# Substitutions in a minibinder against a Xanthobacter DUF982 protein

The target is a DUF982 domain-containing protein from Xanthobacter.

Target sequence: MARHWQTPLSRQIWLPDGSTLSTLADCGRVLLRRFAAGQGGAELDAAFQALIGAAEACRPEDVAFAERKVRLFFRTRALL

Starting binder sequence: MSSRADKVIKEILKEYGDNYKEYLYDKAREIEESGGSEKDQLEFLLKIVQFKSDILGPSERANKIIELIEEYIKQ

Predicted starting complex, target first:
Amino acid sequence: MARHWQTPLSRQIWLPDGSTLSTLADCGRVLLRRFAAGQGGAELDAAFQALIGAAEACRPEDVAFAERKVRLFFRTRALL
Amino acid sequence: MSSRADKVIKEILKEYGDNYKEYLYDKAREIEESGGSEKDQLEFLLKIVQFKSDILGPSERANKIIELIEEYIKQ
Repeated sequence: MARHWQTPLSRQIWLPDGSTLSTLADCGRVLLRRFAAGQGGAELDAAFQALIGAAEACRPEDVAFAERKVRLFFRTRALL
Repeated sequence: MSSRADKVIKEILKEYGDNYKEYLYDKAREIEESGGSEKDQLEFLLKIVQFKSDILGPSERANKIIELIEEYIKQ
């Protein structure tokens, strides 16, 4: 069960604090660090599952899907 | 919720802290309420431990949790 966390995003995600997310791993780290699991919800769960799926499949469409879910989660939390 | 999923969640919380307690139990309950099996709950938990291990780095305890889940799934 190989997971390719260093897979680059199709576009970098720029956060308001000036940091950038460039890979699937970067997205995973931010999700894990910034949000307690108890503050999740459908958007957080969808972002987790999309990232895991993209890391497993490594297809461009899976990466793009994960990017959209991560961006949506950040927008709903006013982080973008 | 199955007793095996509960045991696995407790082990995950020992390794990674209580921050994800509500999320893990809520997802396990959601899977059960959707008609999911014990195996479905264990596969979800395996994905979560694999995810945290991949991102935060492997550990001896995380590896033991993965082995426990995989053993339960085989049965």

All structures and outcomes here come from computation, and none has been measured.

## Candidate 1: E22Y

E22Y vs. the starting design: predicted to bind more weakly. Position 22, in binder helix 2, makes no stable target contact as either glutamate or tyrosine, so the contacts do not explain the drop. The starting design remains the current lead.

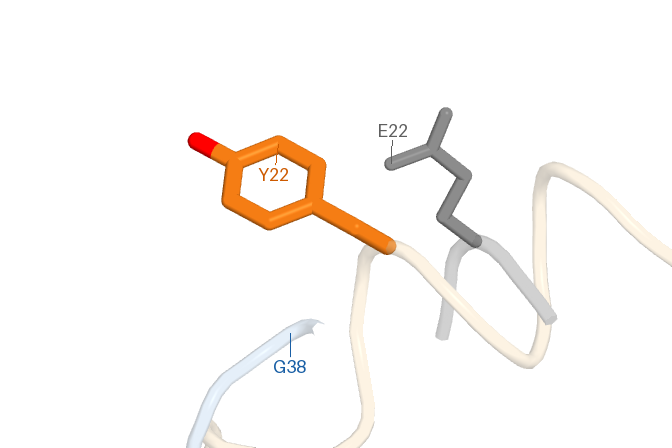
E22Y near target G38, with the old side chain in gray, the new one in orange and the target in blue. These views use one predicted model apiece and draw its polar contacts as dashes; some don't hold up in repeat predictions, and the text doesn't count them.

## Candidate 2: K47M

Introducing K47M into the binder decreases its predicted affinity. K47, in helix 3, only grazes target I52, and the methionine variant cannot be placed reliably on the target. The lysine's charge may matter more than that light contact suggests.

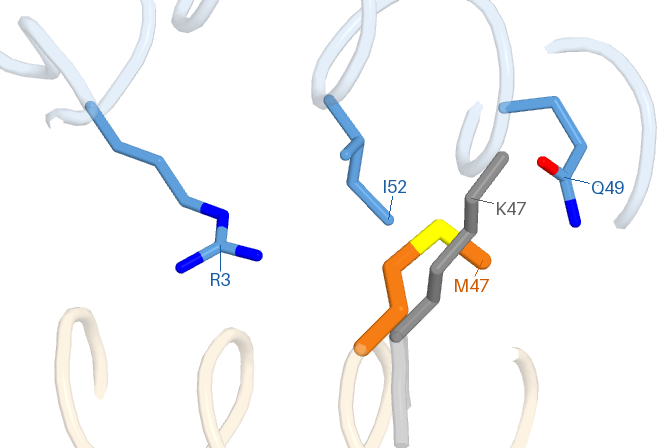
K47M with target R3, Q49 and I52.

## Candidate 3: L56K

If L56K goes ahead, the current lead is expected to be the better binder by far. L56, in helix 3, rests against target L32, while the variant has no dependable binding pose. A charged side chain is probably a poor partner for that nonpolar surface.

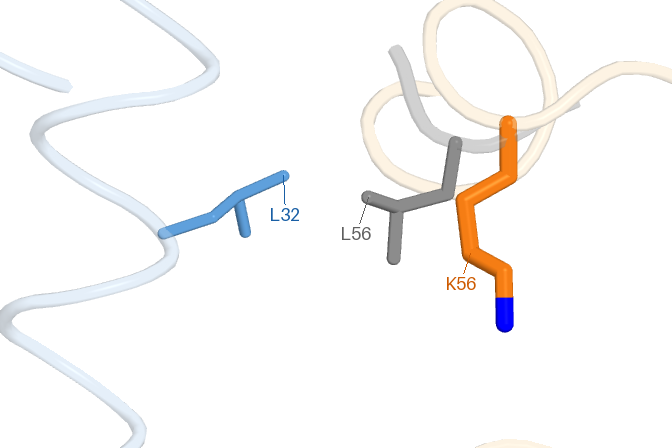
L56K with target L32.

## Candidate 4: I48E

Per the model, binding after I48E moves sharply downward from the current lead. I48, in helix 3, has no consistent target contact, yet the variant's placement becomes uncertain. No lost contact accounts for this, though a new charge might disturb nearby hydrophobic packing.

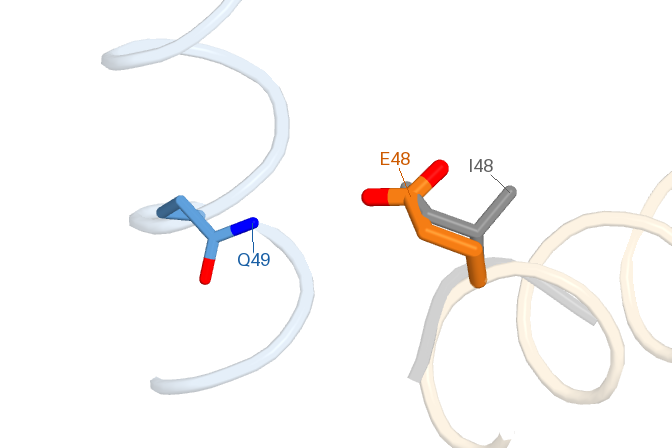
I48E with target Q49.

## Candidate 5: D54W

D54W vs. the current lead: much weaker in the prediction. D54, in helix 3, lies against target R3 and W5, forming a salt bridge with the first and a hydrogen bond with the second. The variant finds no convincing pose, plausibly because tryptophan adds bulk and lacks the carboxylate that serves both partners.

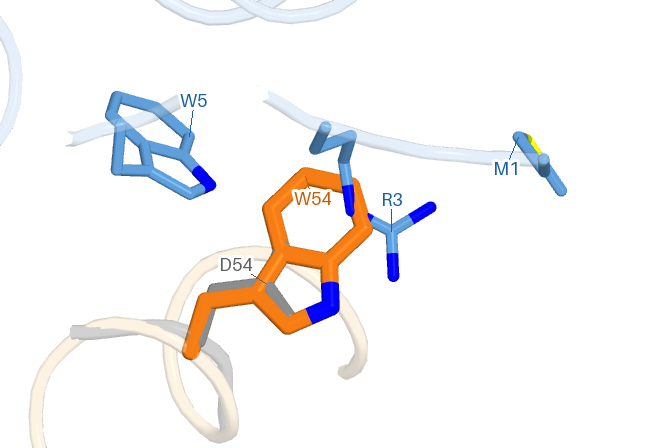
D54W laid onto the earlier design's pose, with target M1, R3 and W5.

## Candidate 6: F51K

Introducing F51K greatly decreases the computed affinity. F51, in helix 3, fills a nonpolar patch formed by target W5, G28, L32, F48 and I52. With lysine, the complex is no longer well defined. Exchanging a broad aromatic ring for a charge that would have to shed its water is the likely cost.

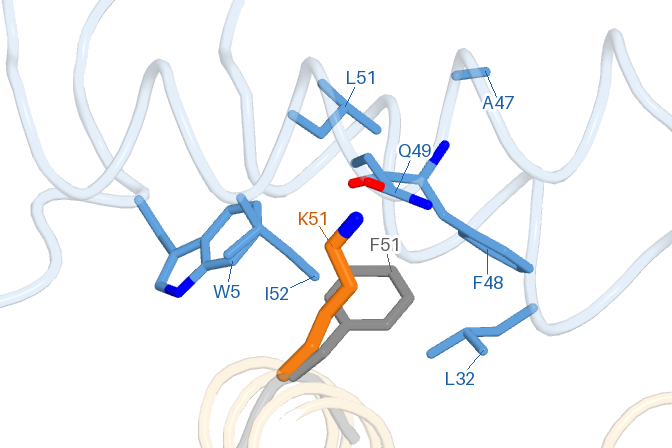
F51K laid onto the earlier design's pose, with target residues including W5, L32, F48 and I52.

## Candidate 7: Q50I

If Q50I is made, the current lead is predicted to remain the better binder. Q50, in helix 3, touches target R3 and hydrogen-bonds to it. The variant's contacts are uncertain, but an isoleucine side chain cannot form that bond, which may explain the decline.

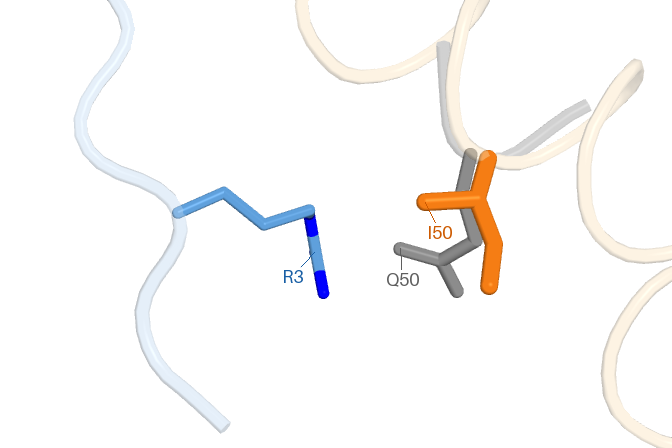
Q50I with target R3.

## Candidate 8: Q50D

Modelled binding after Q50D falls far below that of the current lead. Aspartate could in principle pair with target R3, yet no reliable pose emerges. Together with Q50I, this suggests that glutamine's reach and polarity both count, and that opposite charge alone is not enough.

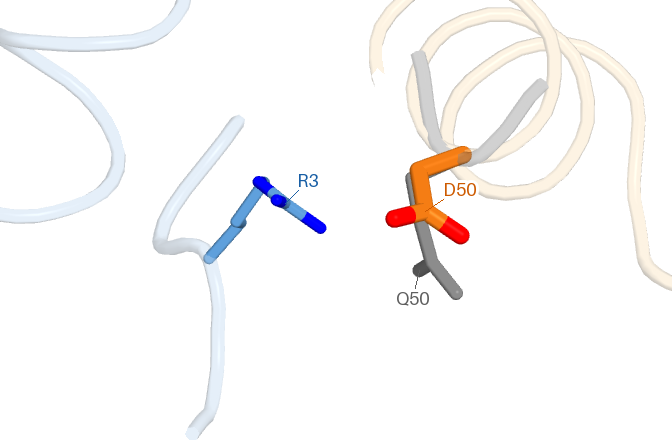
Q50D with target R3.

## Candidate 9: Y23F

Y23F vs. the current lead: far weaker computed binding. Y23, in helix 2, leans on target D45 and hydrogen-bonds to it. Phenylalanine removes only the hydroxyl, and the binder's placement becomes doubtful, pointing to that bond as an important anchor.

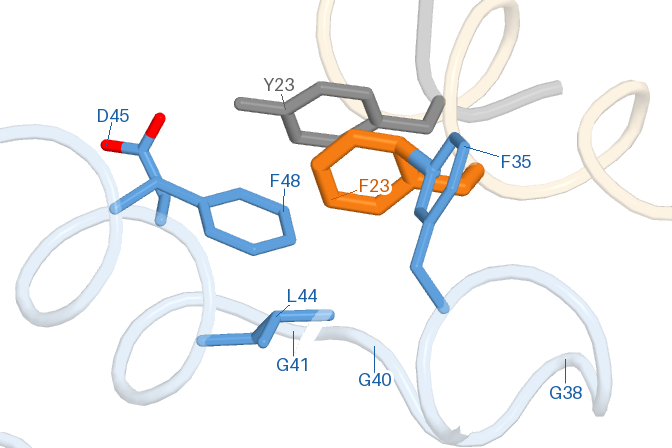
Y23F with target residues including F35, L44, D45 and F48.

## Candidate 10: Y23V

Introducing Y23V cuts the predicted affinity sharply, and no trustworthy pose results. Valine offers neither the hydroxyl nor the ring that meets target D45. Both substitutions at this position fit a need for a hydrogen-bond donor long enough to reach the aspartate.

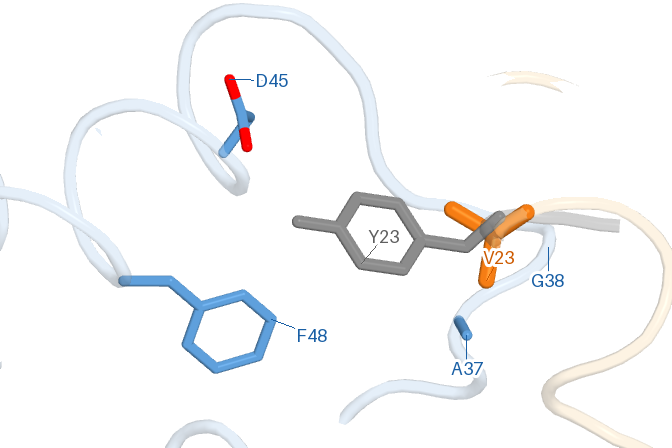
Y23V laid onto the earlier design's pose, with target A37, G38, D45 and F48.

## Candidate 11: D54N

If D54N goes ahead, the current lead is expected to stay far ahead as a binder. Asparagine is close to aspartate in size and can hydrogen-bond, but it cannot form the salt bridge with target R3. The pose is again unresolved, so charge appears essential here even when shape is preserved.

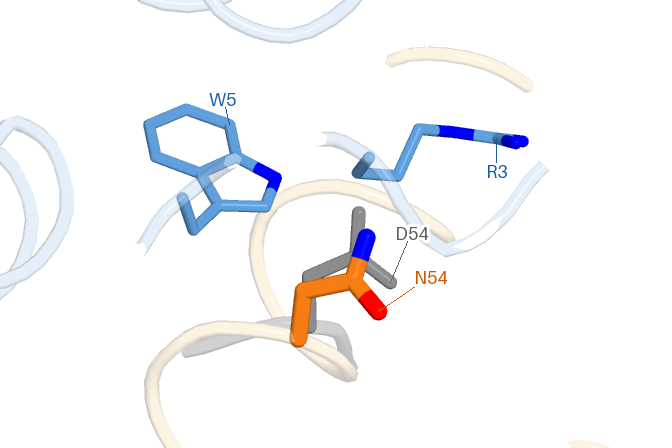
D54N with target R3 and W5.

## Candidate 12: N19D

Per the model, binding after N19D moves upward from the current lead. In helix 2, N19 only brushes target A36, whereas D19 settles against it. Binder Y20 and Y23 also gain contact with target F48. No new salt bridge appears, so the benefit may come from closer seating of the helix. N19D is carried forward.

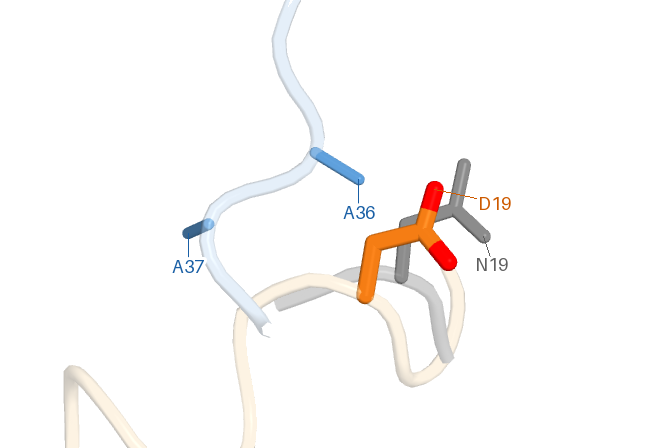
N19D with target A36 and A37.

## Candidate 13: I48M

I48M vs. the current lead: predicted to be stronger. Binder I48 just skims target Q49, while M48 lies against target F48. A flexible, nonpolar methionine plausibly reaches this ring better than branched isoleucine and suits it better than the glutamate tried earlier.

Helix 2 gains hydrogen bonds as well: binder Y20 to the backbone of target L31, and binder Y23 to target Q49. Binder D19 trades its contact with target A36 for a backbone-to-backbone bond with target A37. I48M joins N19D in the current lead.

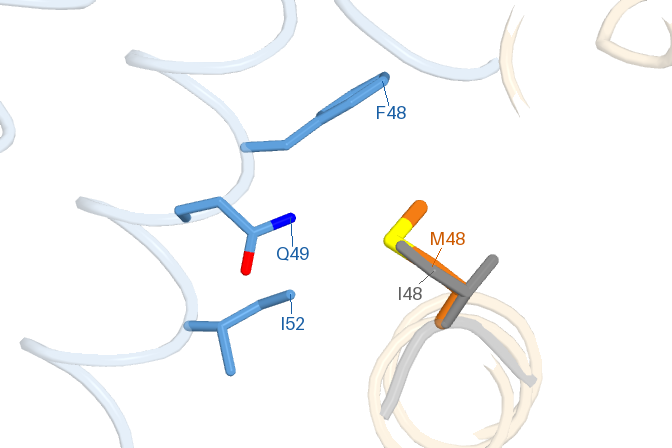
I48M with target F48, Q49 and I52.

## Candidate 14: F51M

Introducing F51M leaves the predicted affinity about unchanged. Methionine keeps the contacts with target W5, L32, F48 and I52 but misses G28. Binder I55 picks up target G28 while releasing A25, and binder K47 now meets target I52. The patch seems to accept a flexible hydrophobic chain in place of a ring. With no clear gain, the current lead keeps F51.

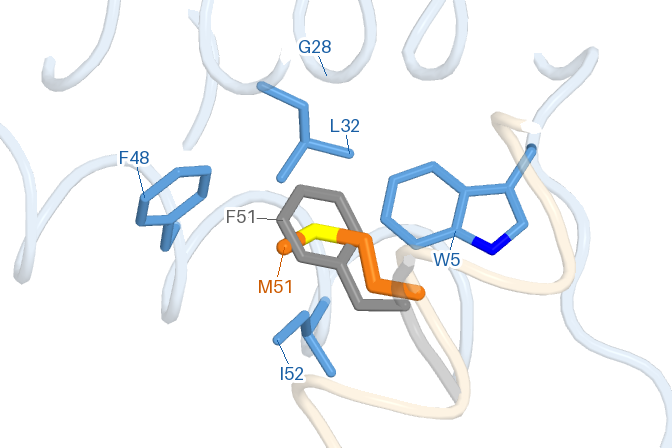
F51M with target W5, G28, L32, F48 and I52.

## Candidate 15: K27H

If K27H is made, the current lead is predicted to be much the better binder. K27, in helix 2, lies along target D45 and forms a salt bridge with it. The shorter, mostly neutral histidine makes only a hydrogen bond there. Losing the charge pair probably outweighs a bond gained between binder Y20 and the backbone of target L32.

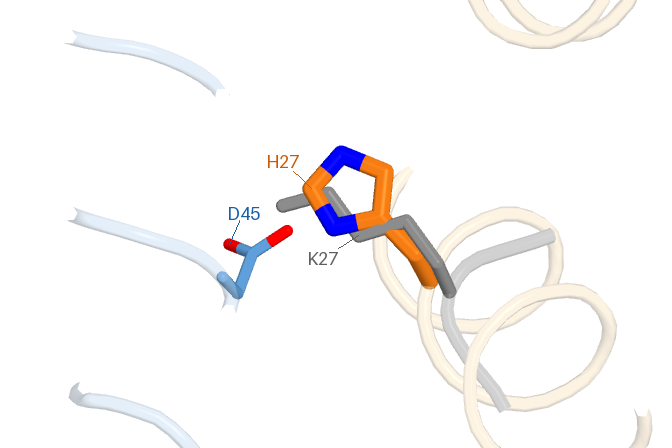
K27H with target D45.

## Candidate 16: D6E

Computed binding after D6E moves neither clearly up nor down. Position 6, in helix 1, makes no lasting target contact with either acidic residue, consistent with a conservative change away from the interface. The current lead keeps D6.

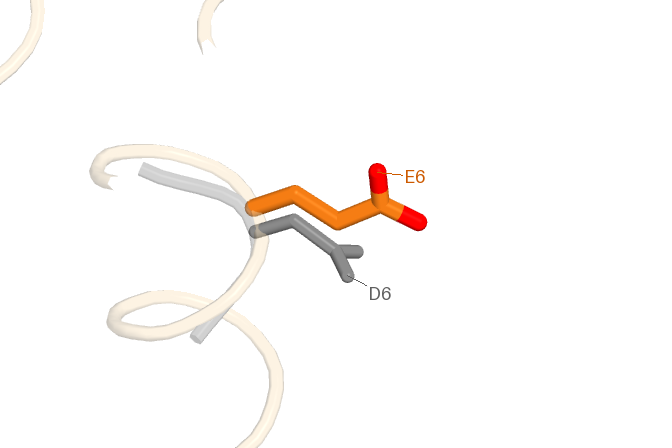
D6E, with no target residue close enough to be drawn.

## Candidate 17: F51I

F51I vs. the current lead: much weaker modelled binding, with no well-defined pose. Hydrophobicity alone appears insufficient for the patch around target W5, L32 and F48. Isoleucine branches close to the backbone and probably cannot span the surface that phenylalanine and methionine cover.

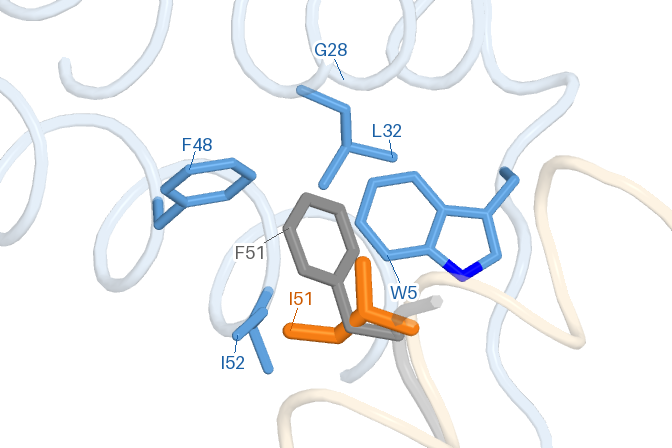
F51I with target W5, G28, L32, F48 and I52.

## Candidate 18: K52I

Introducing K52I into the binder increases its predicted affinity. In helix 3, both residues contact target L32, but isoleucine brings no charge to this nonpolar surface, which is probably the better match.

Binder Y20 shifts its hydrogen bond from the backbone of target L31 to that of L32, and its packing from target F48 to A36. Binder L56 loses touch with target L32. K52I is carried forward with N19D and I48M.

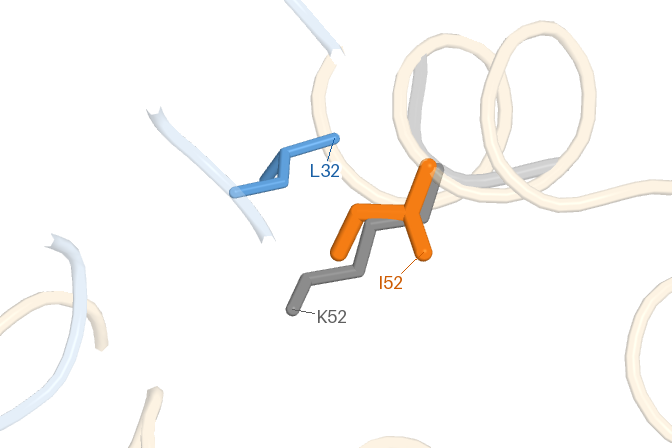
K52I with target L32.

## Candidate 19: I52L

If I52L goes ahead, the current lead is expected to outperform it by a wide margin. Leucine still meets target L32, so the direct contact does not explain the loss.

The differences lie in helix 2. Binder Y20 loses its bond to the backbone of target L32 and its contact with target A36. Binder D19 slips from target A37 to A36, and binder Y20 and Y23 both reach target F35. Side-chain shape at binder position 52 may therefore influence how the neighboring helix sits. The current lead keeps isoleucine.

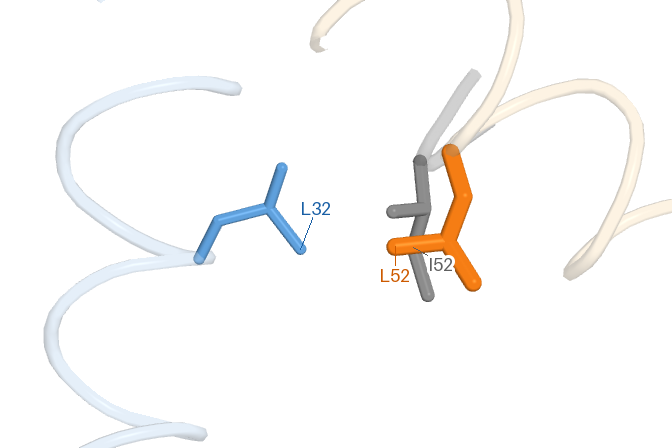
Binder I52L with target L32.

## Final design

The best design combines N19D, I48M and K52I. It is predicted to bind far better than the starting design, and its interface is modelled with confidence.

Final binder sequence: MSSRADKVIKEILKEYGDDYKEYLYDKAREIEESGGSEKDQLEFLLKMVQFISDILGPSERANKIIELIEEYIKQ

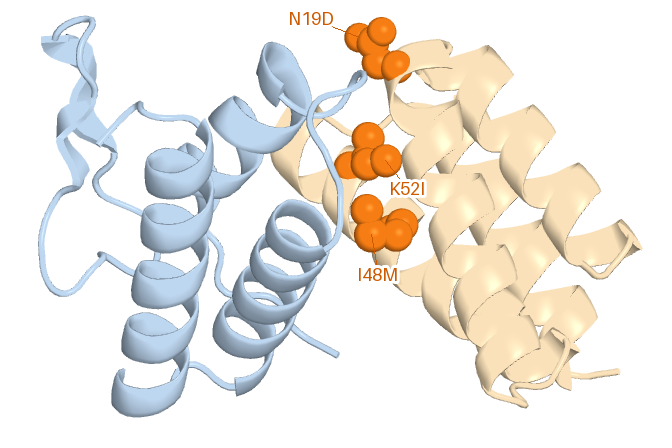
The whole final complex, with the target in pale blue, the binder in pale orange and the side chains that differ from the start as orange spheres.

## What this target wants from a binder

The predictions favor well-fitted hydrophobic side chains on helix 3, covering the surface around target W5, L32, F48 and I52. Binder position 51 takes phenylalanine or methionine, while lysine and isoleucine fare badly. Of the residues tried, methionine does best at binder position 48 and isoleucine at 52. Binder I55 adds to this packing, though it is never varied, and leucine is preferred to lysine at 56.

Around that patch, the predictions favor specific polar partners. Target R3 and W5 call for the carboxylate of binder D54, with glutamine at binder position 50 alongside. Target D45 calls for the hydroxyl of binder Y23 and the positive charge of binder K27. Aspartate is favored at binder position 19, beside the target's A36–A37 loop, while binder Y20 hydrogen-bonds to the target backbone.

The changes to avoid, by these predictions, are removing those charges or hydrogen-bonding groups, adding charge to the hydrophobic contacts, and treating similar residues as interchangeable. Y23F, D54N and I52L all look conservative, yet each causes a large loss in modelled binding.